# Reading a Binder Against Acyl Carrier Protein, One Substitution at a Time

The target is the bacterial acyl carrier protein, a small helical protein that carries growing fatty acid chains between enzymes. The binder is an 82-residue minibinder built from three helices. Everything said here about structure or binding comes out of a model; nothing was measured at the bench.

Target sequence: MAVFEDVRDVVVEQLSVDADAVKLDSKIVEDLGADSLDVVELIMALEDKFDVEIPDSDAEKLLTIKDVVDYIEKL

Starting binder sequence: SLAKLVRKKFKSVLDEFDPEGFPELRRRLEDLIDELERLLKNRRRFRNRKRARRRIKKIIREIREVVRILERMRRRRRRRRR

Modelled complex:
Amino acid sequence: MAVFEDVRDVVVEQLSVDADAVKLDSKIVEDLGADSLDVVELIMALEDKFDVEIPDSDAEKLLTIKDVVDYIEKL
Amino acid sequence: SLAKLVRKKFKSVLDEFDPEGFPELRRRLEDLIDELERLLKNRRRFRNRKRARRRIKKIIREIREVVRILERMRRRRRRRRR
């Protein structure tokens, strides 16, 4: 059971998007419509969900859902 | 950085509002954005990270509310002047 499903649940809740729209290659800003405040809240929601700290330098590199999943799996 | 993303977003938002039209709401928006930027820059230095994240979320909600009010008022002013 994958980190992807947990990430998708957070993204659906934070961005109010259809779960079917959330795929590994989905771009958080361009495809899922996140603005800058949405990105801030999404990062914080991911930190809460997975009980981790995501430094700003790493957060800047999380452009797709796959980027997020890969980052969390490396922890 | 997350703080840079926020400041860049709201520079354009603040430029859209007439500074003389709604000075109190504009000042509140500026204060909220300044506080959010400060919290984001220092979020890893707070003793209680959960409380800091909750504070950040509250400030974001207040910002969205102020922007929504300003946009509603701006739209209504334009209609009345016609």

## The site and the basic residues facing it

The binder sits on a target surface that mixes two characters. Acidic residues are plentiful: D35, D38, E41, E47, D48, E53, D56 and E60. Between them lie nonpolar residues, chiefly L37, V39, V40, I43, M44 and A59. In the starting model, arginines on binder helices 2 and 3 face the acids, while leucines and isoleucines cover the nonpolar patches. Each variant below is compared with the parent sequence, meaning the best design so far.

Q: Sort R53F, a substitution on binder helix 3, into one of three bins: stronger binder, weaker binder, or no change.

A: No change is predicted, so the parent sequence stays. R53 packs against target M44, E47 and D48 and forms salt bridges with both acids. F53 keeps the packing on M44 and D48 but has no charge to offer. Elsewhere, binder K50 picks up a salt bridge with D48, which may offset part of the loss.

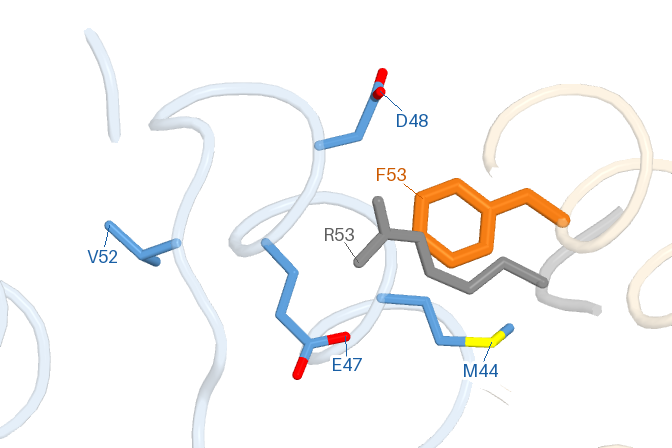
Close-up of R53F with target residues M44, E47, D48 and V52 (old side chain gray, new one orange, target blue). Here and below, any dashes link polar atoms that lie close in one sampled model; some don't hold up in repeat predictions, and the text doesn't count them.

Q: Does R43I, on binder helix 2, weaken binding?

A: No, predicted binding looks unaffected, and the parent sequence stays. R43 forms salt bridges with target E47 and D56, and its side chain hydrogen-bonds to the backbone of I54. I43 of the binder makes no steady contact at all. Binder K9 also loses its contacts with D35 and S36. Binder R49, however, gains a salt bridge with E47, so a neighboring arginine may be covering some of the missing charge.

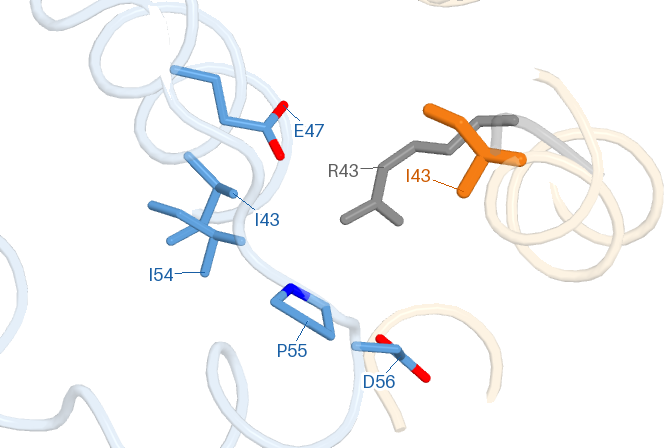
Close-up of R43I with target residues I43, E47, I54, P55 and D56.

Q: State how the R49N substitution, on binder helix 3, alters the interaction between the binder and the target.

A: It is predicted to leave the interaction unaltered, so the parent sequence stays. R49 packs on target E53 and pairs with its charge; the uncharged N49 has no steady contact. At the same time, binder V6 and I63 settle against L37, and L2 moves from V40 to A59. Those extra nonpolar contacts may balance the lost salt bridge.

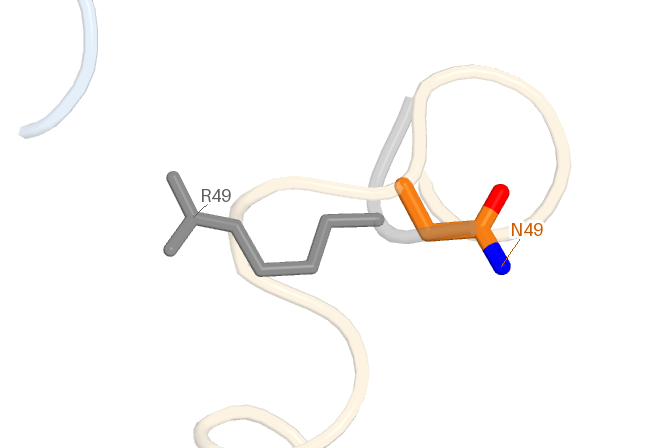
Close-up of R49N, with the old binder laid onto the new pose and no target residue close enough to be drawn.

Q: Is K57R, also on helix 3, likely to make the binder stickier toward the target?

A: Yes, likely stickier, according to the prediction, and R57 joins the parent sequence. K57 has only slight contact with target E41 and M44. R57 packs firmly on M44 and forms a salt bridge with D48. Both residues are positively charged, so the likely advantage is arginine's larger side chain, which engages an acid and a nonpolar neighbor together.

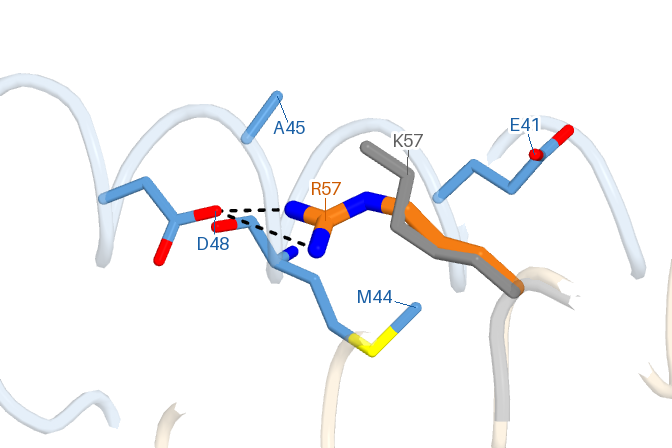
Close-up of K57R with target residues E41, M44, A45 and D48.

## The leucines around target V40

Q: Thinking about L2A/L40R for the binder, one substitution at the start of helix 1 and one on helix 2. Worth it?

A: Probably not; binding is predicted to fall by a large margin, and the parent sequence stays. L2 packs on target V40 and D56, but the smaller A2 only grazes them. L40 packs on V40, whereas R40 pairs with D56 instead. Binder R43 loses its own salt bridge with D56, so the new charge pair may add little overall. The two substitutions came together, and their shares cannot be separated here.

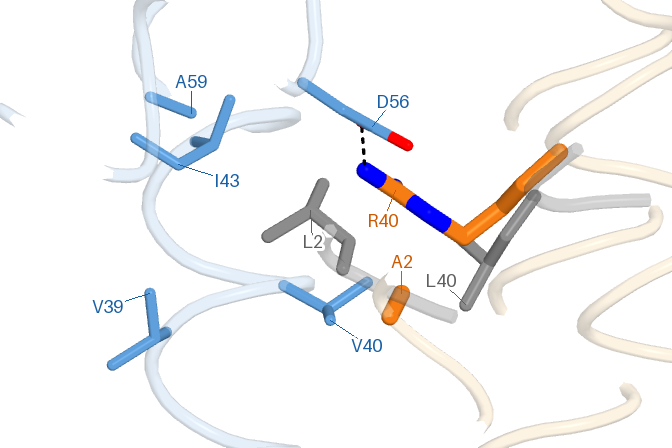
Close-up of L2A/L40R with target residues V39, V40, I43, D56 and A59.

Q: Sort L40E into one of three bins: stronger binder, weaker binder, or no change.

A: Weaker binder, and the predicted drop is large; the parent sequence stays. L40 packs on target V40. For E40, the model does not settle on a trustworthy placement, so there are no new contacts to interpret. A plausible reason is that a negative charge replaces a nonpolar side chain on a surface already crowded with acids.

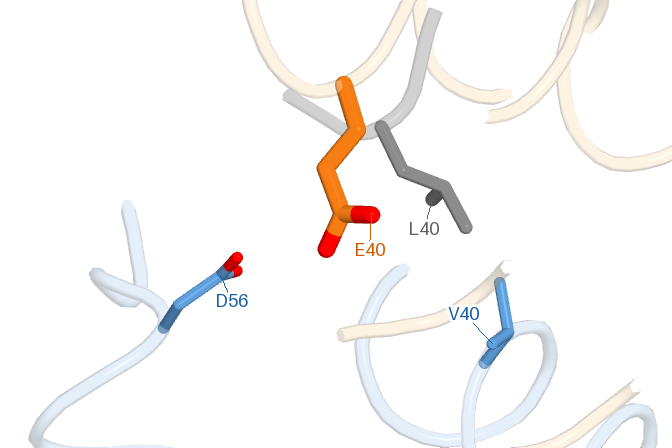
Close-up of L40E, laid onto the earlier design's pose, with target residues V40 and D56.

## Helix 3 opposite E47 and D48, with S36 nearby

Q: Does R53K weaken binding?

A: No, it is predicted to strengthen it, and K53 joins the parent sequence. Here the contacts give little explanation. R53 and K53 both pack on target M44 and E47 and form salt bridges with E47 and D48. The lysine gives up packing on D48, and binder L5 loses its contacts with S36 and V39. What can be said is that the positive charge is kept.

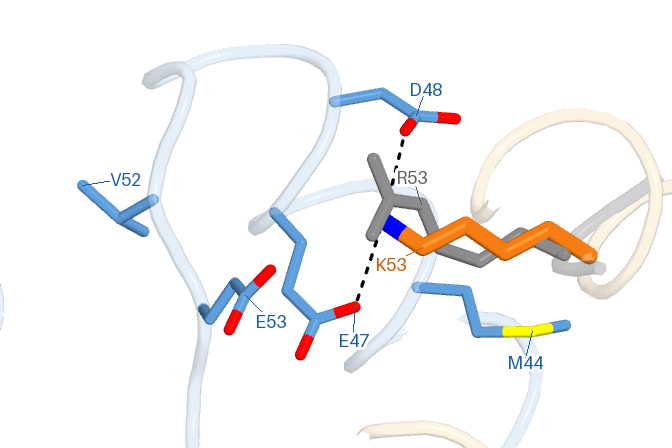
Close-up of R53K with target residues M44, E47, D48, V52 and E53.

Q: State how the K9D/P23G/K50Q substitution, spread over helix 1, a loop and helix 3, alters the interaction between the binder and the target.

A: The interaction is predicted to be enhanced, and all three substitutions join the parent sequence. K9 only packs on target S36; D9 packs there too and adds hydrogen bonds to the S36 side chain and backbone. Q50 gains a hydrogen bond to D48, where K50 had no steady contact. Position 23 touches nothing steadily before or after. The new polar contacts may well help, but no variant assigns the gain to one substitution.

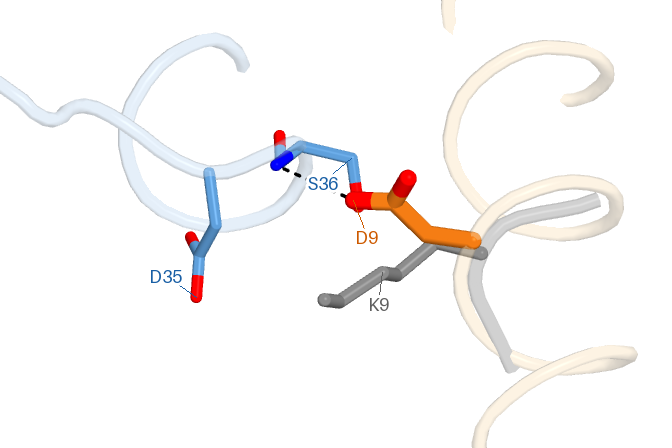
Close-up of K9D with target residues D35 and S36.

Q: Is K53I likely to make the binder stickier toward the target?

A: No, likely less sticky in the model's view, and the parent sequence stays. K53 packs on target M44 and forms salt bridges with E47 and D48. I53 keeps the M44 contact but cannot answer either acid. Binder Q50 also loses its hydrogen bond to D48, and R57 its packing on M44. Losing the charge is the likely cause, with fewer neighboring contacts left to compensate.

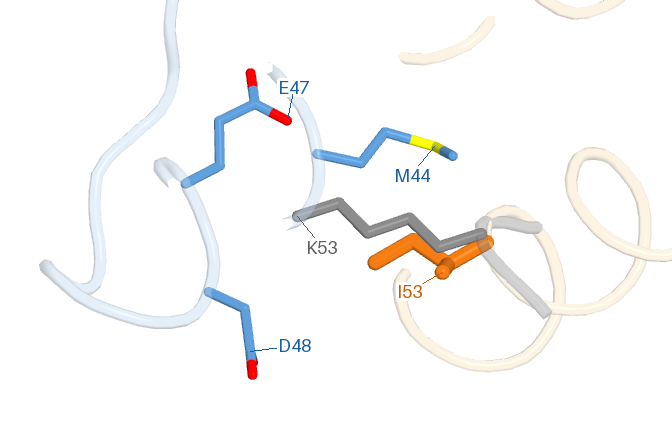
Close-up of K53I with target residues M44, E47 and D48.

Q: Thinking about L40Y/Q50H for the binder, on helices 2 and 3. Worth it?

A: Not for binding; no change is expected, and the parent sequence stays. Y40 still packs on target V40 and extends to M44. H50 has only a faint contact with D48, where Q50 holds a hydrogen bond. Several helix 1 contacts with S36 also go. The larger aromatic surface at position 40 may offset these losses, though the pairing leaves that uncertain.

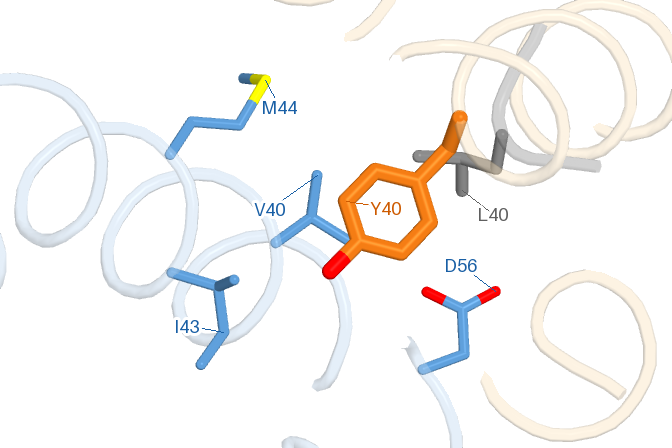
Close-up of L40Y with target residues V40, I43, M44 and D56.

Q: Sort F10L/K53S/R57W, one substitution on helix 1 and two on helix 3, into one of three bins: stronger binder, weaker binder, or no change.

A: Weaker binder, by a wide predicted margin; the parent sequence stays. L10 packs on target L37 just as F10 does. S53 barely reaches M44 and loses the salt bridges with E47 and D48. W57 packs on E41, giving up both M44 and the salt bridge with D48. Removing two positive charges opposite these acids is a likely contributor, but the three substitutions are not separated.

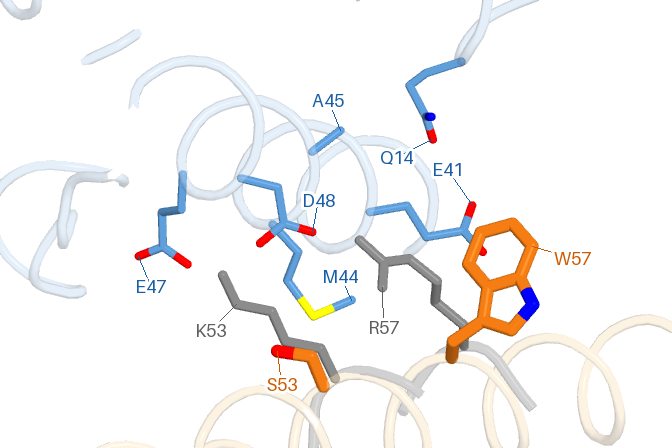
Close-up of K53S and R57W with target residues Q14, E41, M44, A45, E47 and D48.

## The start of helix 1 and the nonpolar face of helix 3

Q: Does L2H/I56Y weaken binding?

A: Yes, it does, and the predicted loss is large; the parent sequence stays. L2 lies lightly against target V39, V40, I43, D56 and A59. H2 hydrogen-bonds to D56 and packs on A59 and E60, leaving the valines and I43. On helix 3, Y56 packs on M44 as I56 does. Swapping a nonpolar residue for a polar one at position 2 may matter, but the pair hides each share.

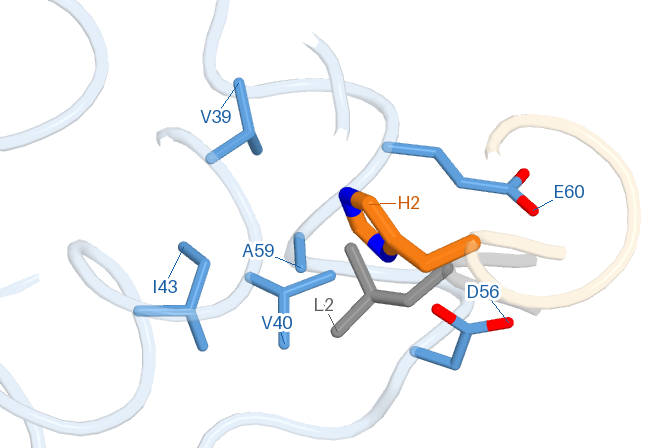
Close-up of L2H with target residues V39, V40, I43, D56, A59 and E60.

Q: State how the L2R substitution alters the interaction between the binder and the target.

A: The interaction is predicted to be diminished, and the parent sequence stays. On paper R2 looks busy: it packs on target V40 and D56, forms a salt bridge with D56, and its backbone hydrogen-bonds to D56 as well. Yet binder S1 loses D56, L5 loses S36, and R43 loses its bond to the I54 backbone. A charged side chain is probably a poor trade for leucine among so many nonpolar neighbors.

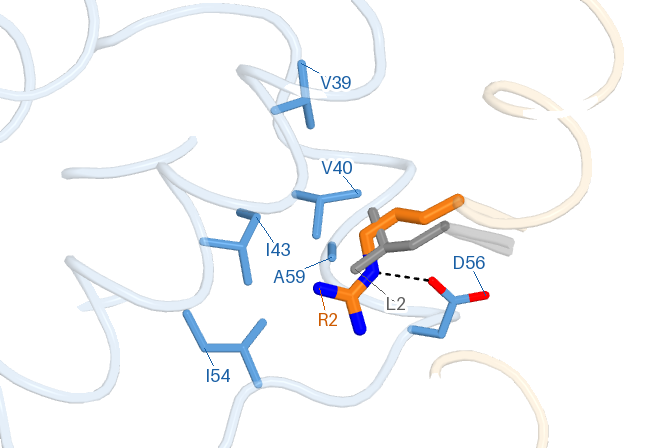
Close-up of L2R with target residues V39, V40, I43, I54, D56 and A59.

Q: Is R49N/I56F/I60V, all on helix 3, likely to make the binder stickier toward the target?

A: No, likely far less sticky by the model's estimate, and the parent sequence stays. N49 loses the packing and salt bridge that R49 has with target E53. F56 packs on V40 and E41 as well as M44, while the smaller V60 keeps L37 but gives up V40 and E41. Shrinking the side chain at 60 could be costly, but the trio does not show which substitution does the damage.

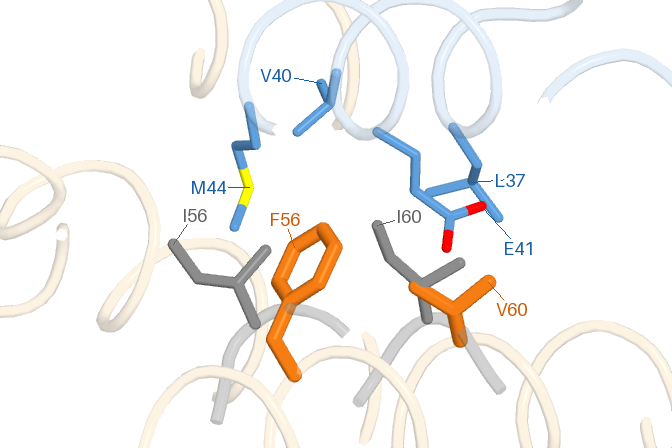
Close-up of I56F and I60V with target residues L37, V40, E41 and M44.

## Helix 1 against L37 and S36, and the outer positions

Q: Thinking about F10M/R43L for the binder, on helices 1 and 2. Worth it?

A: Probably, yes. A gain in binding is predicted, and both substitutions join the parent sequence. M10 packs on target L37, as F10 does. L43 has no steady contact, whereas R43 has salt bridges with E47 and D56 and a hydrogen bond to the I54 backbone. Binder R49 now adds a salt bridge with E47, which may make up for some of that. The contacts do not fully explain the gain, nor which substitution earns it.

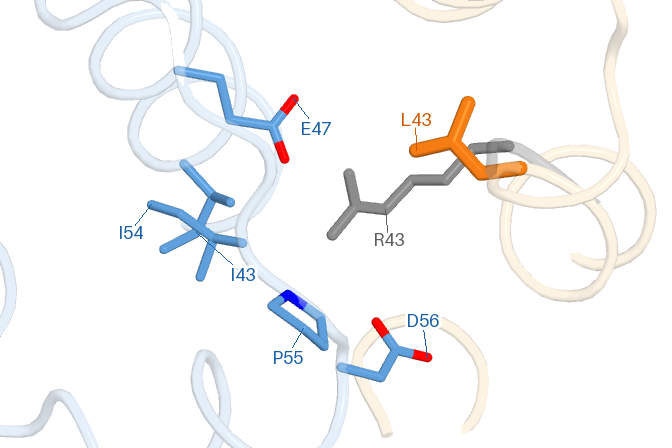
Close-up of R43L with target residues I43, E47, I54, P55 and D56.

Q: Sort L5F, on helix 1, into one of three bins: stronger binder, weaker binder, or no change.

A: No change is predicted, and the parent sequence stays. L5 packs on target S36 and V39; F5 keeps both and reaches V29. Meanwhile binder V6 shifts from L37 to S36. The wider aromatic contact may simply be cancelled by V6 leaving its nonpolar partner.

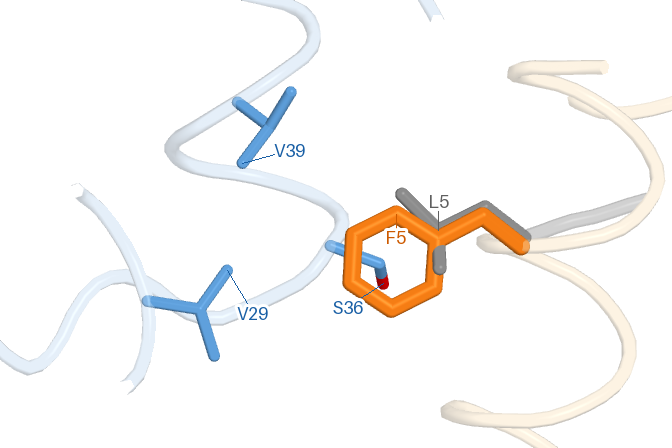
Close-up of L5F with target residues V29, S36 and V39.

Q: Does L36A/R49Y, on helices 2 and 3, weaken binding?

A: Yes, it is predicted to, and the parent sequence stays. R49 forms salt bridges with target E47 and E53. Y49 packs on both and hydrogen-bonds to E47, but carries no positive charge. L36 has only a light contact with L37, and A36 has none. The missing charge is a reasonable suspect, though the two substitutions are not told apart.

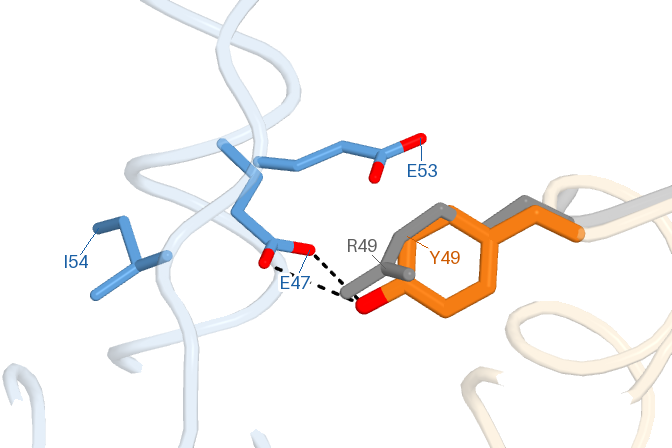
Close-up of R49Y with target residues E47, E53 and I54.

Q: State how the N42G substitution, on helix 2, alters the interaction between the binder and the target.

A: It is predicted to leave the interaction unaltered, and the parent sequence stays. Neither N42 nor G42 has a steady contact with the target, which probably explains why the change goes unnoticed.

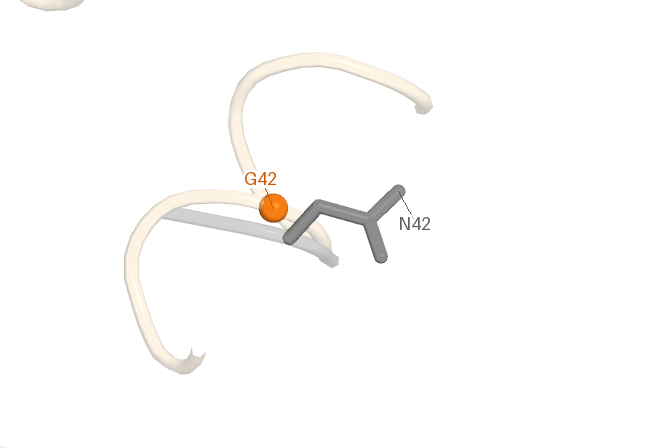
Close-up of N42G, with no target residue close enough to be drawn.

## The final design and what this target wants

The best design is therefore the one that carries K57R, R53K, K9D/P23G/K50Q and F10M/R43L. It is predicted to bind far better than the starting sequence, through a confidently modelled interface.

Final binder sequence: SLAKLVRKDMKSVLDEFDPEGFGELRRRLEDLIDELERLLKNLRRFRNRQRAKRRIRKIIREIREVVRILERMRRRRRRRRR

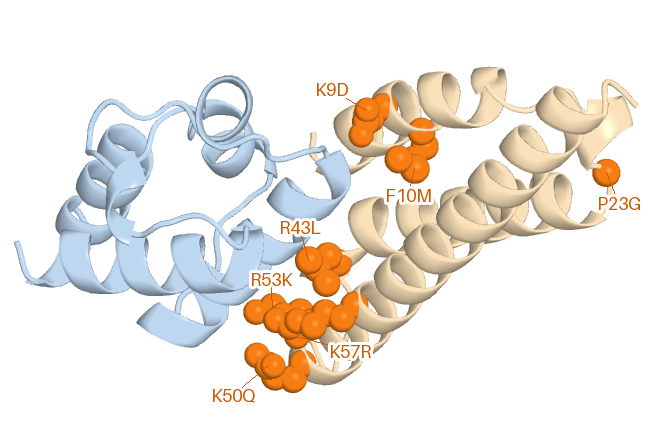
The whole final complex, with the target pale blue, the binder pale orange, and the side chains that differ from the start shown as orange spheres.

The predictions favor positive charge on helix 3 opposite target E47 and D48. Lysine does best at position 53: isoleucine loses ground there, while phenylalanine was neutral in the starting background, so the need depends on what surrounds it. Arginine is favored over lysine at 57, where it meets both M44 and D48. R49 bridges E47 and E53 in the final model, but its value is less certain, since asparagine alone was neutral early on.

Not every charge pair is worth having. Position 43 can lose its arginine without a predicted penalty, and L2R is predicted to weaken binding despite its new salt bridge.

The nonpolar patches want nonpolar side chains. Leucine is the safest choice at position 2, and at 40 leucine or possibly tyrosine; glutamate at 40 is the clearest thing to avoid. Position 10 packs on L37 as phenylalanine, leucine or methionine, and position 5 accepts leucine or phenylalanine. I56 and I60 cover M44, L37, V40 and E41, and are best left alone until tested singly. Near S36, a small polar residue such as D9 appears welcome, with the caution that it arrived alongside other substitutions and sits close to the like charge of D35.